The target is the KH-like domain of the GTPase Der from Mycobacterium bovis.

Target sequence: TRIATGPLNTWLTEVTAATPPPVRGGKQPRILFATQATARPPTFVLFTTGFLEAGYRRFLERRLRETFGFDGSPIRVNVRVRE

Starting minibinder: SEEERALEQDLRDLEKGRRRMMRIFRKDARDSPGNPKPQKVARDFLEEIRKHREETERALRAVQ

A model of the two together, with the target as the first chain:
């Protein structure tokens, strides 16, 4: 399954607004851009302002799976930190 | 077709995102001369964009 870039980024904006990433080092990380790099396996690359805690990455994986129908499929979320 | 239009829209959204992020990375490079990290992040970003663009273009050719 492929998720288009526009809908993916809109969805991530909504999810992170509802459930913000944990503050780290006095700063709250933000997701600047996301893309689905591959479809098999579904791999999402997130470009962020800061490190995303492992628990938050697992939360995003669960929400991606639930929202877009990846139930039972492995999903990979790779984070590339700007700074 | 609707599929063609959706794929074409994805390419436009991807290019818009590429331009926005490259403005950020170029500013980072100007703000920290000699720091290799902004250039490395930009290269990683462009590689991921290239992968997505290629797959989308392949899909577009398949339905045309």
């Amino acid at each position: 399954t492929r998720i288009a870039t526009g809908p993916l980024n809109t969805w991530l904006t909504e999810v992170t607004a509802a459930t913000p990433p944990p503050v780290r080092g006095g700063k709250q990380p933000r997701i600047l851009f996301a893309t689905q790099a591959t479809a098999r396996p579904p791999t999402f690359v997130l470009f962020t302002t800061g490190f995303l805690e492992a628990g938050y990455r697992r939360f995003l994986e669960r929400r991606l799976r639930e929202t877009f129908g990846f139930d039972g499929s492995p999903i990979r979320v790779n984070v590339r930190v700007r700074e | 077709s609707e599929e063609e239009r959706a794929l074409e829209q994805d390419l436009r959204d991807l290019e818009k995102g590429r331009r926005r992020m490259m403005r950020i990375f170029r500013k980072d490079a100007r703000d920290s001369p000699g720091n290799p990290k902004p250039q490395k992040v930009a290269r990683d970003f462009l590689e991921e964009i290239r992968k997505h663009r290629e797959e989308t273009e392949r899909a577009l050719r398949a339905v045309q």

All structures and outcomes described here are computed predictions, not measurements.

## Mutant 1: L14E, R20E, F45L, H52F

With L14E, R20E, F45L and H52F in the binder, predicted engagement of the target falls sharply. In the starting design, F45 rests against target F33 and F47, while L14 grazes target T5, F33 and T35. Binder R20 hydrogen-bonds to the backbone of target L32, and H52 to target T35 and the Q36 backbone. The mutant has no reliable placement, and no single edit can be blamed.

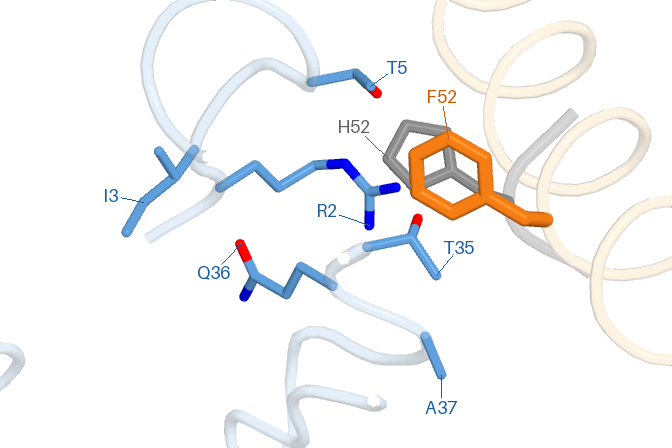
H52F overlaid on the starting pose near target T35 and Q36, with the old side chain gray, the new one orange and target residues blue. Throughout, dashed lines are the polar contacts of just the one model drawn; the text follows the consensus of the predictions, so the two can differ.

## Mutant 2: D10S, M21G, D28F, E55P

Under D10S, M21G, D28F and E55P, modelled binding is far worse than at the start. The edits remove side chains that hydrogen-bond to target T5 (D10), cover target L32 and F33 (M21), and pair with target R82 and R2 (D28 and E55). Glycine and proline also tend to destabilize helices, so the fold may suffer, though there is no trustworthy pose to inspect.

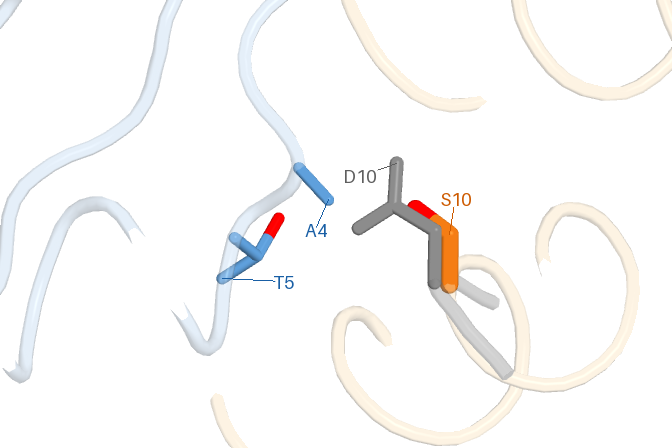
D10S overlaid on the starting pose beside target A4 and T5.

## Mutant 3: M21V

What M21V does, basically, is cut predicted binding severely. From the binder's first helix, M21 reaches L32 and F33 on a target strand. Valine is also hydrophobic, but it is shorter, branched near the backbone and less comfortable in a helix. Lost reach is a plausible explanation, although the mutant's placement is uncertain.

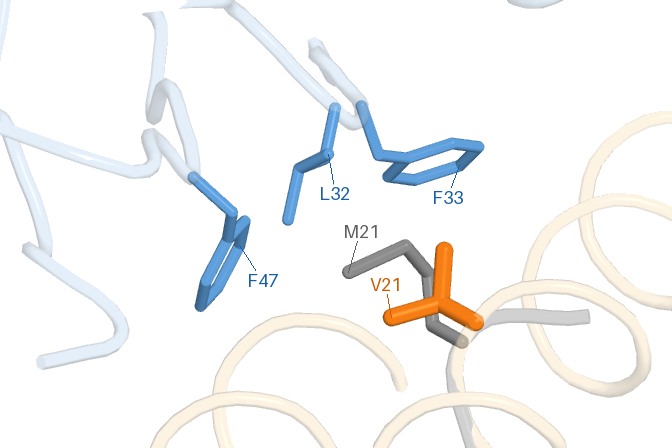
M21V with target L32, F33 and F47.

## Mutant 4: D10S

Swapping in D10S alone is expected to leave a weaker binder. D10, in the first helix, lies against target A4 and hydrogen-bonds to both the side chain and backbone of target T5. Serine is shorter and uncharged and may be unable to keep both bonds, but the model gives no dependable view of its contacts.

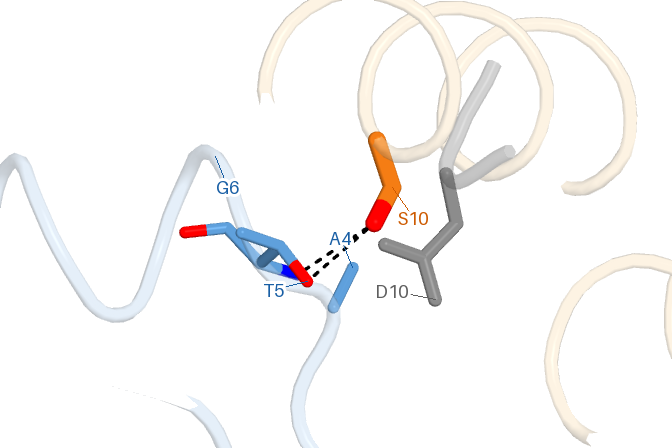
D10S with target A4, T5 and G6.

## Mutant 5: D28Q

The computed effect of D28Q is reduced engagement relative to the current lead, still the starting design. D28, late in the first helix, forms a salt bridge with target R82. Glutamine can hydrogen-bond but offers the arginine no countercharge. That may explain the loss, though the mutant cannot be positioned with confidence.

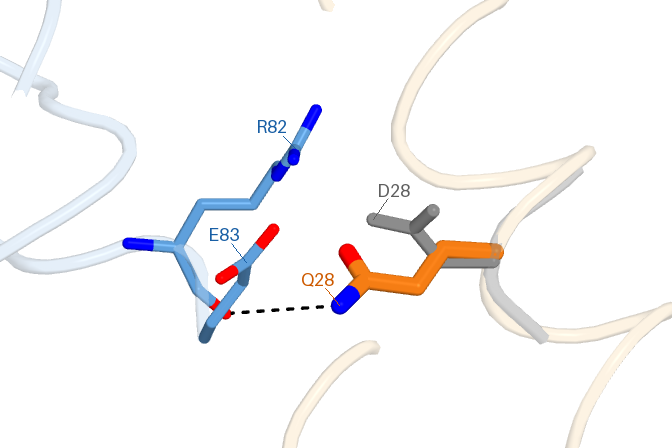
D28Q with target R82 and E83.

## Mutant 6: K37L, F45V, E48F, H52N

Should K37L, F45V, E48F and H52N be adopted, the target is predicted to be held far more weakly. All lie in the binder's second helix, where K37 meets target E83, F45 meets target F33 and F47, E48 meets target V45 and R80, and H52 meets target T35 and Q36. With so much of this face altered and no credible pose, the effects cannot be separated.

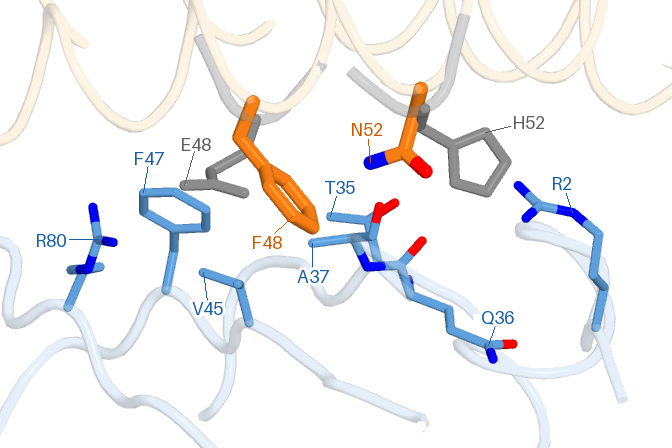
E48F and H52N overlaid on the starting pose near target T35, Q36, V45 and R80.

## Mutant 7: D10V, D44W, F45L, E55Q

Modelled engagement by the D10V, D44W, F45L, E55Q mutant drops steeply. Valine cannot reproduce the side-chain hydrogen bonds of D10 to target T5. The binder also gives up the charges that pair D44 with target R80 and E55 with target R2, along with the F45 ring. Any of these could contribute, and the new arrangement is unresolved.

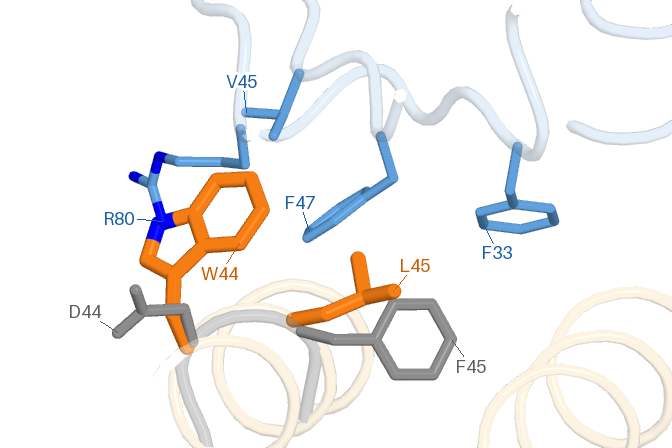
D44W and F45L overlaid on the starting pose near target F33, F47 and R80.

## Mutant 8: E48V

Under E48V, predicted binding is far better, and this mutant becomes the current lead. Binder E48 lies against target V45 and forms a salt bridge with target R80. Valine gives up the bridge and nestles against target A37 and V45. This nonpolar patch probably suits a carboxylate poorly, since the charge must shed water to sit there.

Elsewhere, binder D10 replaces E55 as the salt-bridge partner of target R2, L14 settles against target T5, and V41 reaches target F47.

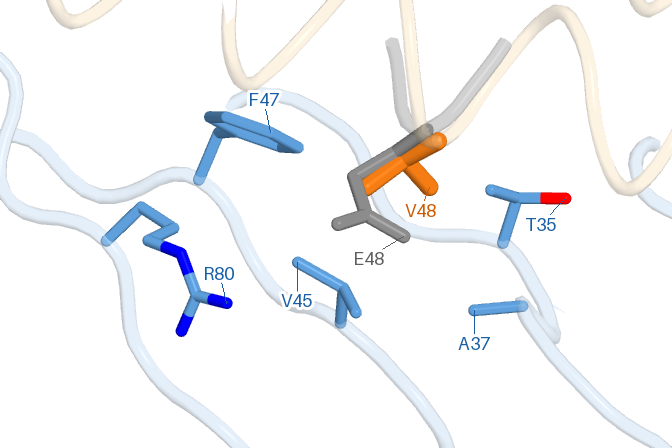
E48V with target A37, V45, F47 and R80.

## Mutant 9: D10N, G17A, R20P, D28S

What D10N, G17A, R20P and D28S do to the E48V lead is greatly reduce computed binding. N10 keeps the hydrogen bonds to target T5 but loses the salt bridge to target R2, and S28 touches target R82 without pairing with its charge. P20 drops the hydrogen bond to target L32 and may distort the first helix. New contacts, including binder A17 on target F33, evidently do not compensate.

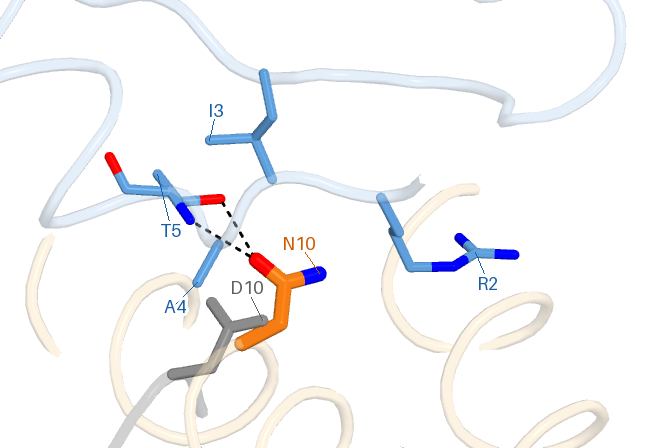
D10N with target R2, A4 and T5.

## Mutant 10: D10E, P36E, V48L, T56V

Swapping in D10E, P36E, V48L and T56V leaves a much weaker binder in the prediction. E10 keeps the hydrogen bonds to target T5 but cedes target R2 to binder E55, and position 36 makes no lasting contact either way. L48 adds target T35 and F47 to the valine's contacts.

Meanwhile, V56 loses threonine's hydrogen bond to target R2, and binder H52 loses its bonds to target T5 and T35. These polar losses may outweigh the extra packing.

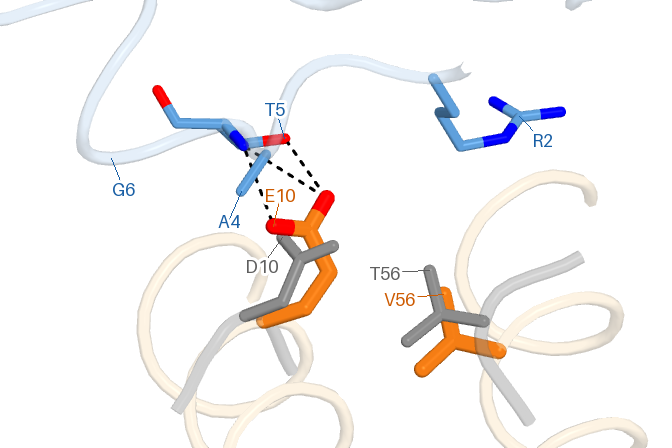
D10E and T56V with target R2, A4 and T5.

## Mutant 11: D10E, P38K, V41F, V48H

Together, D10E, P38K, V41F and V48H improve predicted engagement, and all are carried forward in the current lead. Where binder V41 touches only target F47, F41 spreads across target L32, F47, R80, V81 and R82. K38 hydrogen-bonds to the backbone of target E83, whereas proline has no persistent partner. H48 lies against target V45 and F47 and adds a hydrogen bond to target T35.

E10 still holds target T5, with target R2 passing to binder E55, and binder D44 loses its salt bridge to target R80. This mutant alone cannot apportion the credit.

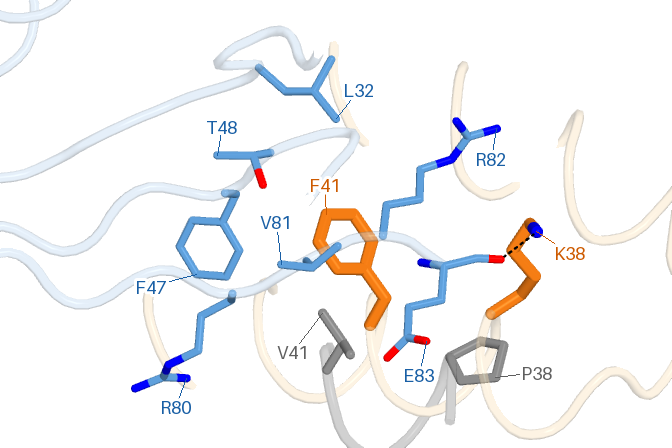
V41F and P38K with target L32, F47, R80, V81, R82 and E83.

## Mutant 12: D13L, L14V, K38R, F45M

With D13L, L14V, K38R and F45M, the target is expected to be held far more weakly than by the current lead. Binder D13 and L14 sit against G6 and T5 in a target helix, K38 holds target E83, and F45 meets target F33 and F47. Methionine may be a poor substitute among these aromatic rings, but without a reliable pose or a single-edit comparison, that remains a guess.

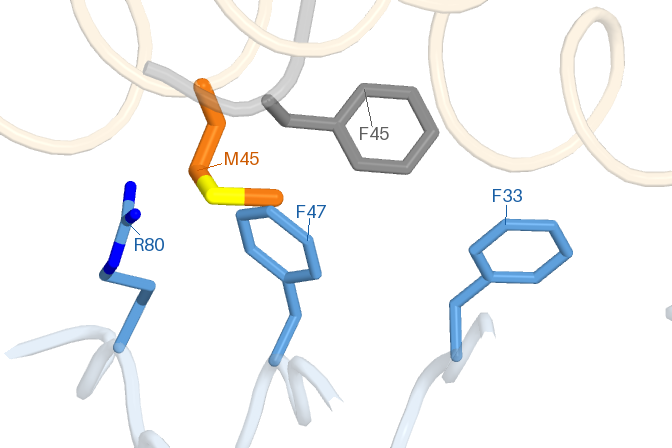
F45M overlaid on the current lead's pose near target F33, F47 and R80.

## Mutant 13: H52Y

Predicted engagement by the H52Y mutant is essentially unchanged, so the current lead keeps histidine. H52 rests on target T35. Tyrosine preserves that contact and reaches farther, hydrogen-bonding to target R2 and the Q36 backbone. However, binder E55 loses its salt bridge to target R2, and binder K38 comes near the like-charged target R82. The gains and losses appear to cancel.

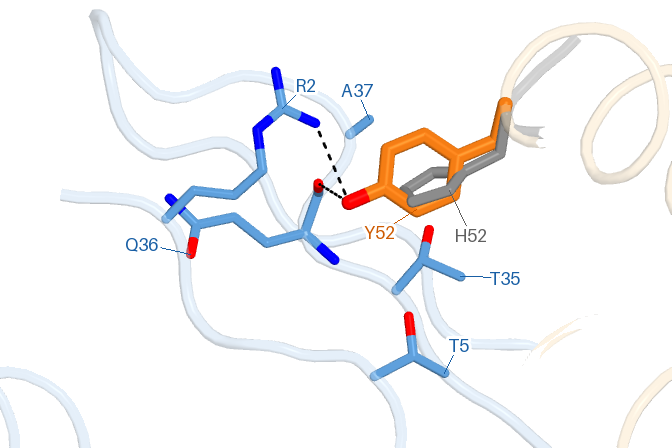
H52Y with target R2, T35 and Q36.

## Mutant 14: F41T

Under F41T, computed binding is far worse. The binder's phenylalanine spans target L32, F47 and the stretch from R80 to R82, whereas threonine touches only R82. Binder K38 again approaches that arginine's positive charge. A small, polar side chain probably leaves this broad, largely nonpolar surface poorly covered.

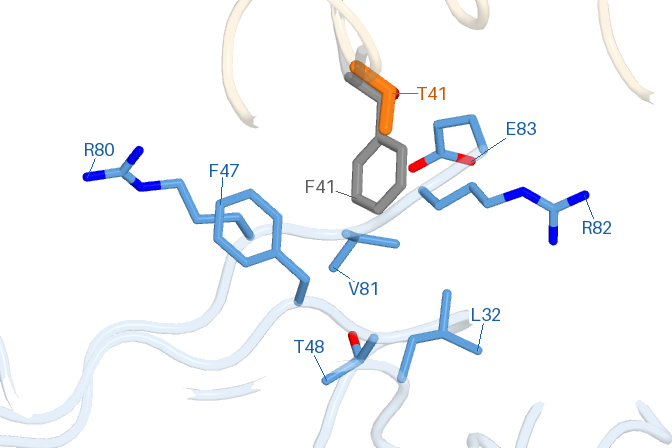
F41T with target L32, F47, R80, V81 and R82.

## Mutant 15: E10D, L14V, K38F, I49K

What E10D, L14V, K38F and I49K do is sharply reduce modelled binding. The first two shorten binder side chains that meet target T5, and K38F removes the lysine beside target E83. I49K puts a charge where isoleucine lies against target F33, which is likely to be costly. No convincing pose emerges to show which edit matters most.

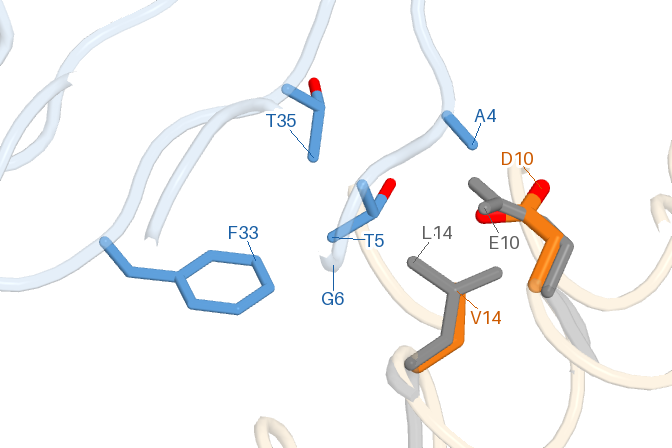
E10D and L14V overlaid on the current lead's pose near target A4, T5, F33 and T35.

## Mutant 16: F41V

Swapping in F41V, which restores the starting residue, is predicted to leave a weaker binder. Like threonine, valine retains only the contact with target R82, and binder K38 sits close to that same positive charge. The penalty is milder than with threonine, perhaps because valine is wholly nonpolar. This reversal supports a real contribution from F41 to the gain in mutant 11.

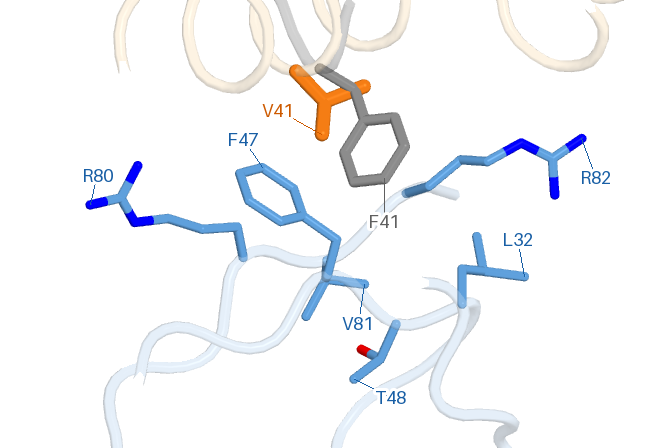
F41V with target L32, F47, R80, V81 and R82.

## The final design and what the target wants

The best design is mutant 11, which differs from the start by D10E, P38K, V41F and E48H, the last reached by way of valine. It is predicted to bind far better than the start, with a confidently modelled interface.

Final sequence: SEEERALEQELRDLEKGRRRMMRIFRKDARDSPGNPKKQKFARDFLEHIRKHREETERALRAVQ

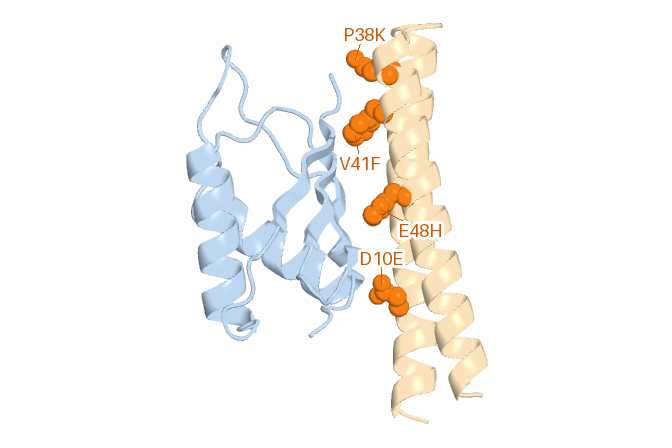
The final complex, with the target pale blue, the binder pale orange and side chains that differ from the start as orange spheres.

The predictions favor a hydrophobic core over target L32, F33 and F47, supplied by binder M21, I24, F41, F45 and I49. The clearest preferences are phenylalanine over valine or threonine at 41, and the long methionine over valine at 21. F45 and I49 look worth keeping, though they change only alongside other edits.

At binder position 48, facing target V45, the predictions strongly favor valine over glutamate, even at the cost of a salt bridge. Histidine serves there in the best design, combining packing with a hydrogen bond to target T35. Leucine and phenylalanine appear only in losing combinations, so their own effects are unknown.

Around the core, the predictions favor an acidic residue at binder 10 to hydrogen-bond with target T5, and aspartate at 28 to pair with target R82. Binder 52 accepts histidine or tyrosine. The best design also sets binder R20 against the backbone of target L32, K37 and K38 against target E83, and E55 against target R2, though none is tested alone.

The models argue against shrinking binder 21 or 41, neutralizing 10 or 28, and returning glutamate to 48. Proline or glycine substitutions within the helices and a charge against target F33 also look unwise, though that rests on general chemistry and on mutants with several edits.